The surface covered by the binder lay near the C-terminus of the target, a bacterial TfuA-like core domain-containing protein. It comprised two helical segments and the loop between them, and presented leucine and alanine side chains alongside a histidine, a tyrosine, an arginine and several small polar residues. All structures and binding outcomes below were computed, and none was measured.

Target sequence: MHEATYIFAGPSLFGTGLSTVTTNGISWRPPARRGDIEQLVIKQKNPGVIGLADGTFHSYPSVGHVELREALDAGWRVYGLCSMGAIRVSEMSHMGMIPWGKVAKMFCSDRNLADDEVALVHSTETPYVPLSEPMLHIREFCAQAQQQDLLTGEQAAIILDSLRQRWYGDRTIANFRLEIASVCADHKLLTALLSATYNFDPYRLKQADLVSFATECPWTVGAQK

Starting minibinder, 63 residues: SLWTREMMQDIFDEMAAMLTDEKGKEMLQQALDRIMEGKEEIDQEQFKKFVRDVDKVIDKYLN

The predicted pose of the binder on its target:
Amino acid sequence: MHEATYIFAGPSLFGTGLSTVTTNGISWRPPARRGDIEQLVIKQKNPGVIGLADGTFHSYPSVGHVELREALDAGWRVYGLCSMGAIRVSEMSHMGMIPWGKVAKMFCSDRNLADDEVALVHSTETPYVPLSEPMLHIREFCAQAQQQDLLTGEQAAIILDSLRQRWYGDRTIANFRLEIASVCADHKLLTALLSATYNFDPYRLKQADLVSFATECPWTVGAQK
Amino acid sequence: SLWTREMMQDIFDEMAAMLTDEKGKEMLQQALDRIMEGKEEIDQEQFKKFVRDVDKVIDKYLN
């Protein structure tokens, strides 16, 4: 018997290739708002699985700690990943929420990591098109570029400090390219850096975490008992 | 910082290689020609303008 699985996702889903035709029994939901978890738990008599990936921060009240606790108390397995979910699981892992993926691990290991690190502007309807990049993705690009000797630690710090000080909606890949161009004078290194920005998928930690969650289905391992 | 014609050609070649649409490649060439205006070098502010112009072309013809 397959448990009902609900994943709340928006911009973290964009560009992943995941779809509603995924046969793993996943019911996809929009980015979670306060009360969405509560309503799901009330309507679904048999507890199942909740994957909290995306949720509202600014346009609507965020998913509340009480409704997550009530879901856990009702026997639901609640995973946190990607964005709002990564923040909530860092706050509630001691209550039984389960972290998934790199972003959740980052928030769990650094309690001072700011919510701003996952913030982005996106369209309000499906497919929730990202209109900016979260700071975490830009940091991942800079980390990989440093590993490849394309960018120094000092250059990365300058770029990251400049973008961190901007409104999160201004953290676009176009603005990132201008920041790179401002610090890198070596035209061969600059060419490699700019070229890499035109395929940003390798740096999209939220999308990678969501894909691994939806394809590895970790809730099935825990259900084998 | 000064960007020579050779440097700009190298950057252009890499950006153009990302596009399969010939109209997109033509638009990139026009952006390069416009920014260089026959000069052998351009300054940092002109280079930033080129980067913005390339972004517009790539946004239109890659996505």

In the starting model, binder W3 and helix 1 together covered target H187, L190, T191, S195 and Y198. Binder helix 3 lay mainly along target A174 to S182, with its D55 forming a salt bridge to target R177. Each variant was compared with the working design, meaning the best design up to that point.

## Variant 1: D10S

For D10S, in helix 1, the model expected binding to fall. The aspartate had rested against target H187 and hydrogen-bonded to it. Serine is shorter and uncharged and may have been a poorer partner, although the variant could not be placed reliably on the target.

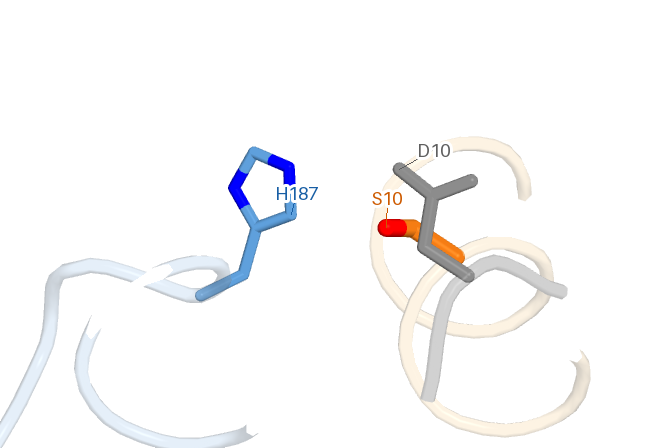
D10S near target H187, with the old side chain in gray, the new one in orange and target residues in blue. These views use one predicted model apiece and draw its polar contacts as dashes; the description keeps to bonds found in a majority of the models.

## Variant 2: E14D

The mutation E14D was made in helix 1, and the predicted outcome was a decline in binding. The glutamate had contacted target T191, whereas the variant gave no dependable pose. Since aspartate keeps the charge but is one methylene shorter, reach probably mattered here.

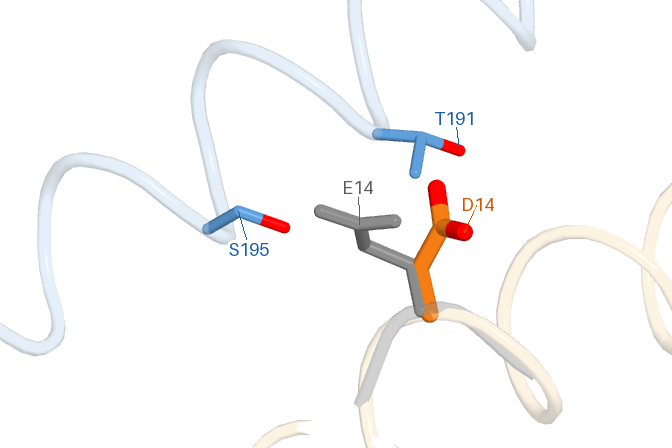
E14D with target T191 and S195.

## Variant 3: I11Q

Carrying I11Q, the binder was predicted to bind less well than the working design. The isoleucine, in helix 1, had only grazed target H187 and T191. Glutamine packed against T191 and hydrogen-bonded to it, and binder F47 reached target L194. However, packing was lost between binder D10 and target H187 and between binder M15 and target S195, which may have outweighed the gains.

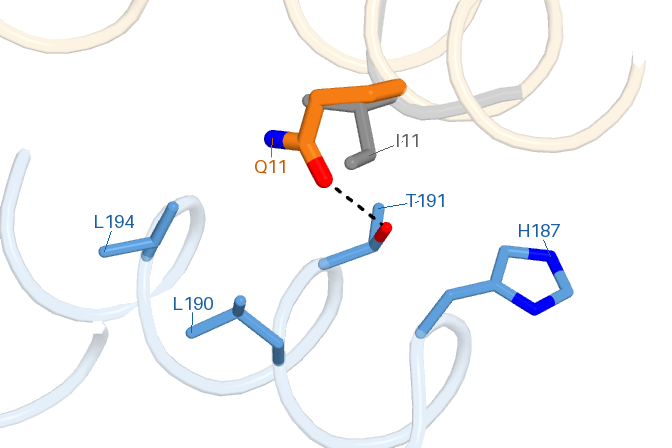
I11Q with target H187, L190, T191 and L194.

## Variant 4: D10T

Variant D10T behaved in the model as a compromised binder. As with serine, no trustworthy pose emerged. That neither hydroxyl residue could stand in for aspartate suggested that target H187 was better matched by a carboxylate.

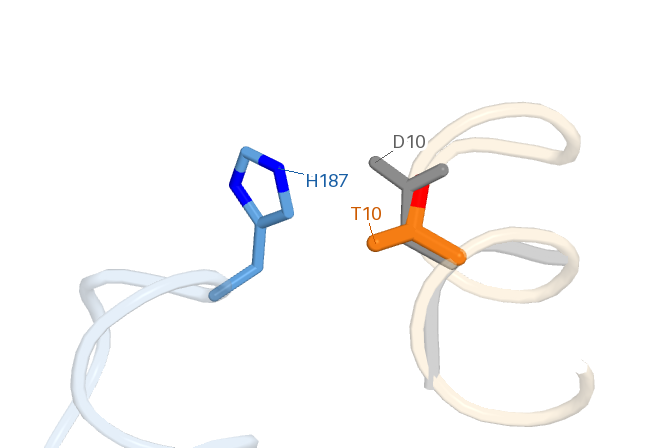
D10T beside target H187.

## Variant 5: E14L

With E14L in place, the binder was expected to bind the target worse. Its position was too uncertain to show whether leucine kept the glutamate's contact with target T191. An aliphatic side chain may have been ill suited to the hydroxyl groups in this region. The starting sequence remained the working design.

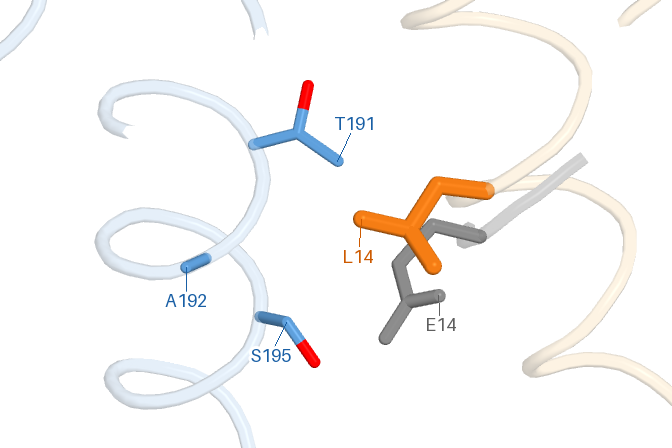
E14L with target T191, A192 and S195.

## Variant 6: K48L

The prediction for K48L, in helix 3, was that binding would probably be improved. Lysine had packed against target L178 and hydrogen-bonded to S182. Leucine gave up that bond and lay against both L178 and A181, while binder F47 lost its own contact with A181. A nonpolar side chain plausibly suited this leucine and alanine patch better than a charged one. K48L was carried forward.

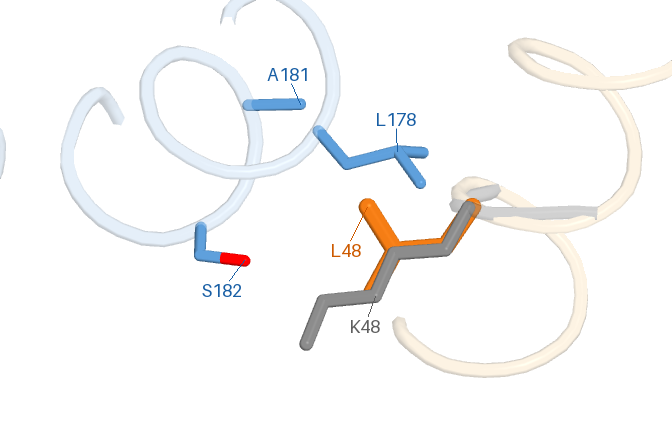
K48L with target L178, A181 and S182.

## Variant 7: W3R

For W3R, in the binder's N-terminal loop, the model expected binding to weaken. Tryptophan had covered target H187 and L190. Arginine instead hydrogen-bonded to the backbone of target C184, and binder F47 regained target A181. These contacts apparently did not make up for the broad face of the indole ring.

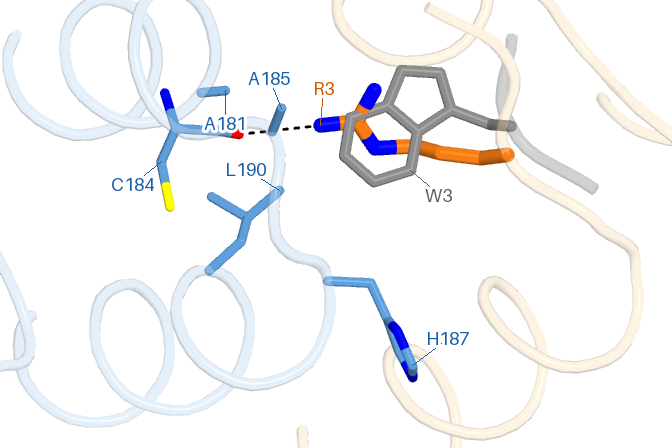
W3R with target A181, C184, A185, H187 and L190.

## Variant 8: V51L

Helix 3 received the mutation V51L, and the computed result was a decline in binding. Valine had touched target L178; leucine kept that contact and extended to L194. Binder L48, one turn away, lost target A181, suggesting that the added bulk disturbed neighboring packing.

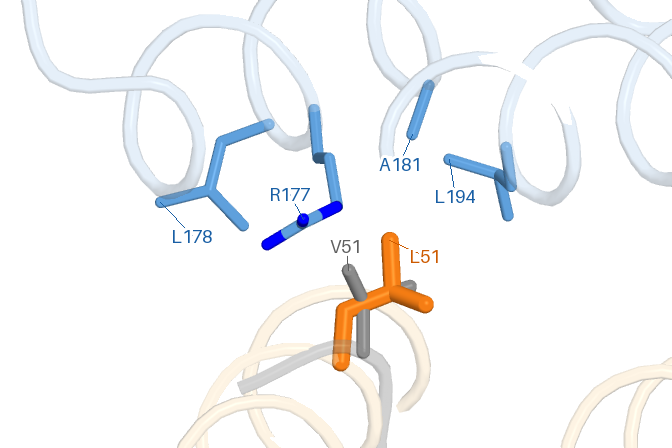
V51L with target R177, L178, A181 and L194.

## Variant 9: E14H

Carrying E14H, the binder was about unchanged in predicted binding relative to the working design. Histidine lay against target T191 as glutamate had, implying that a polar side chain of sufficient reach could serve without a negative charge. The working design kept E14.

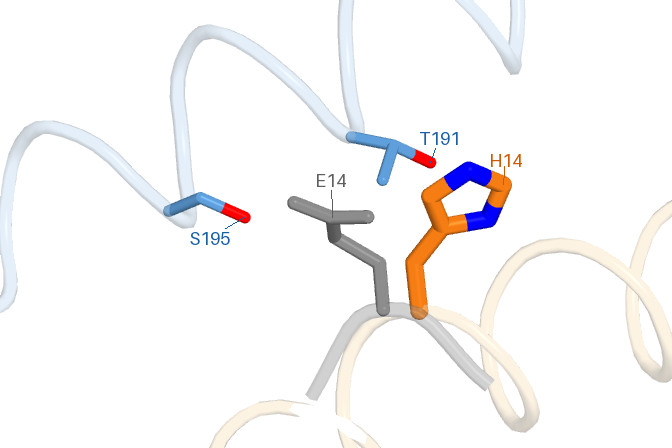
E14H beside target T191 and S195.

## Variant 10: M7A

Variant M7A was modelled as a weaker binder. Both methionine and alanine contacted target H187 from helix 1, so the contacts alone did not explain the result. The smaller side chain may simply have buried less surface.

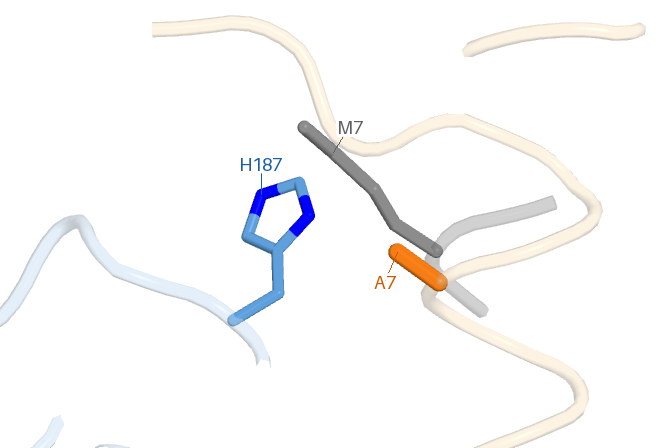
M7A beside target H187.

## Variant 11: V51S

With V51S in place, the binder was expected to bind far worse. Valine had supplied a nonpolar contact with target L178, and the serine variant could not be positioned with confidence. Taken with V51L, this suggested a need for a side chain that was both hydrophobic and compact.

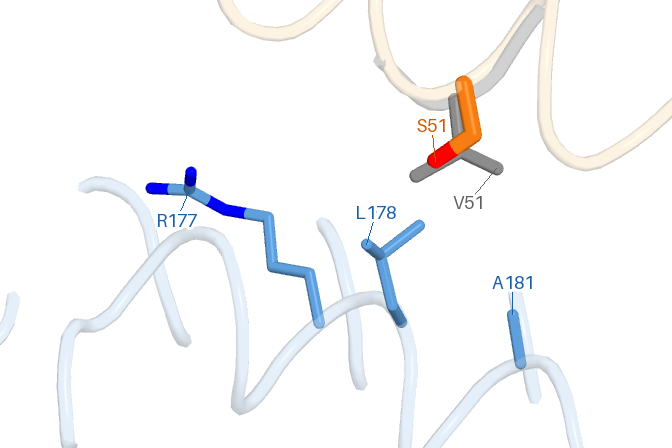
V51S, laid onto the earlier design's pose, with target R177, L178 and A181.

## Variant 12: F47L

The prediction for F47L, in helix 3, was that binding would probably be greatly improved. Leucine retained the phenylalanine's contact with target L190, and the new contacts arose elsewhere: binder W3 reached target C184, and binder V51 reached target R177. The smaller side chain may have let the surrounding interface settle more closely. F47L joined K48L in the working design.

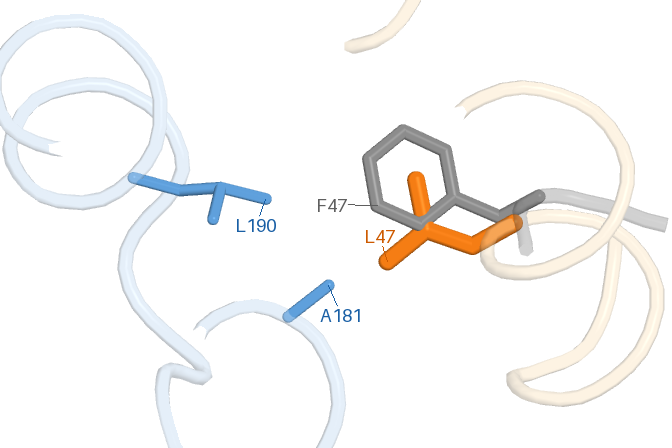
F47L with target A181 and L190.

## Variant 13: L47W

For L47W, the model expected binding to fall sharply. Tryptophan kept target L190, added A181 and L194, and hydrogen-bonded to the A181 backbone. Around it, binder L48 exchanged target L178 for S182, and the contacts of binder W3 with target C184 and binder V51 with target R177 disappeared. As inferred for phenylalanine, a large ring here seemed to be accommodated at its neighbors' expense.

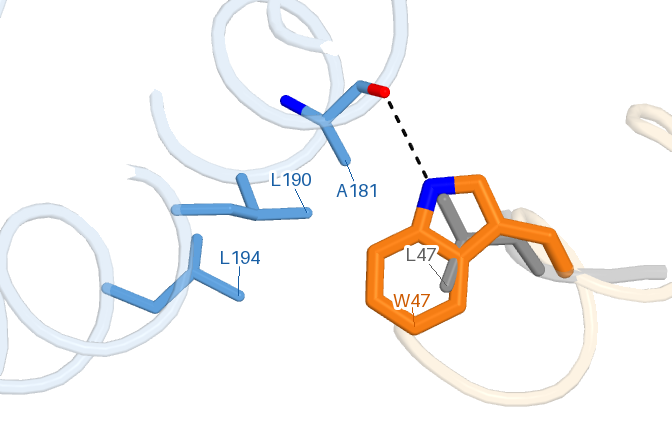
L47W with target A181, L190 and L194.

## Variant 14: E14I

The mutation E14I was introduced, and the predicted outcome was a large decline in binding. In the working design, glutamate now hydrogen-bonded to target S195 as well as touching T191. Isoleucine touched both but could not form that bond. Binder M15 shifted from target S195 to Y198, binder L48 gained target S182, and binder W3 lost target C184. Although made in different backgrounds, the mutations at position 14 together pointed to a preference for both polarity and reach.

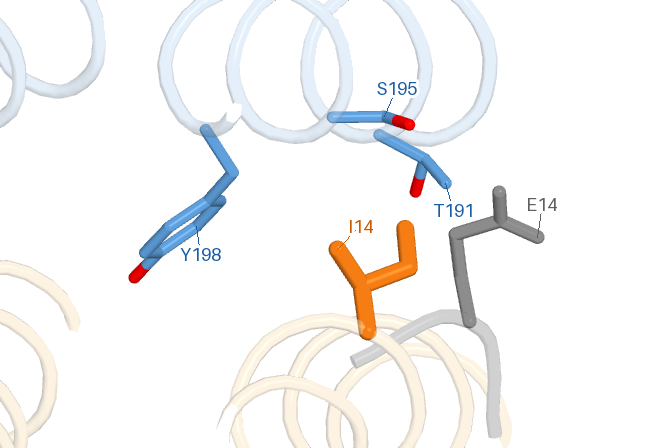
E14I with target T191, S195 and Y198.

## Variant 15: W3V

Carrying W3V, the binder was severely impaired in predicted binding. Tryptophan had spanned target C184, A185, H187 and L190, whereas valine made no persistent contact. Binder L47 also lost target L190. New packing of binder E14 against target S195, and of binder M15 against target L194 and Y198, did not compensate. As with W3R, the likely cause was the loss of a large ring over the target loop.

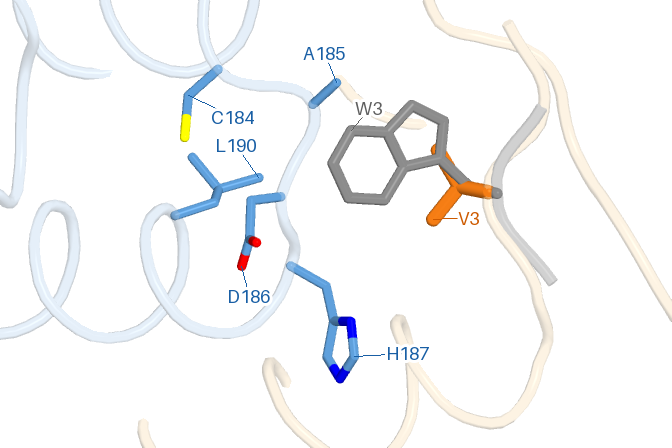
W3V with target C184, A185, D186, H187 and L190.

## Variant 16: I58M

Variant I58M behaved in the model as an improved binder. Methionine, like isoleucine, met target Y198 from helix 3. Binder M15 and L62 now joined it at that tyrosine, and binder M18 gained target S195. The flexible, unbranched side chain may have allowed these residues to gather around the ring. I58M was carried forward.

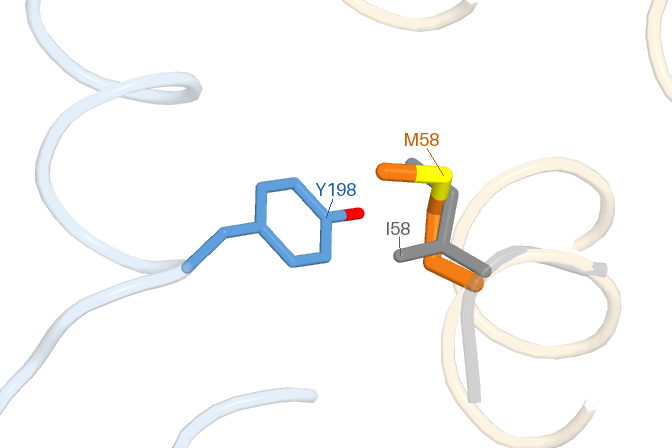
I58M beside target Y198.

## The resulting design and the target's preferences

The best design combined F47L, K48L and I58M. It was predicted to bind far better than the starting design, and its interface was modelled with confidence.

Final sequence: SLWTREMMQDIFDEMAAMLTDEKGKEMLQQALDRIMEGKEEIDQEQLLKFVRDVDKVMDKYLN

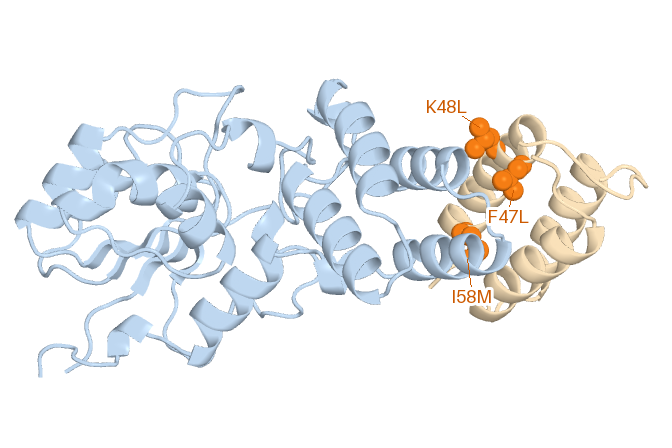
The whole final complex, with the target in pale blue, the binder in pale orange and the side chains that differ from the start as orange spheres.

Along binder helix 3, the predictions favored nonpolar side chains of moderate size: leucine at 47 against target L190, leucine at 48 against target L178 and A181, valine at 51 against target R177 and L178, and methionine at 58 against target Y198. The salt bridge from binder D55 to target R177 was present in both the starting and final models, but was not tested by mutation.

Elsewhere on the binder, they favored tryptophan at 3 over the target loop, methionine at 7 and aspartate at 10 against target H187, and isoleucine over glutamine at 11. Position 14, beside target T191 and S195, was best served by a polar side chain with reach, either glutamate or, in the one background tried, histidine.

The predictions argued against aromatic bulk at binder position 47, a larger or polar residue at 51, loss of the ring at 3, truncation at 7, hydroxyl residues at 10, and short or aliphatic residues at 14. Extra contacts at a mutated position were a poor guide to predicted binding, which appeared to depend just as much on how the neighboring residues packed.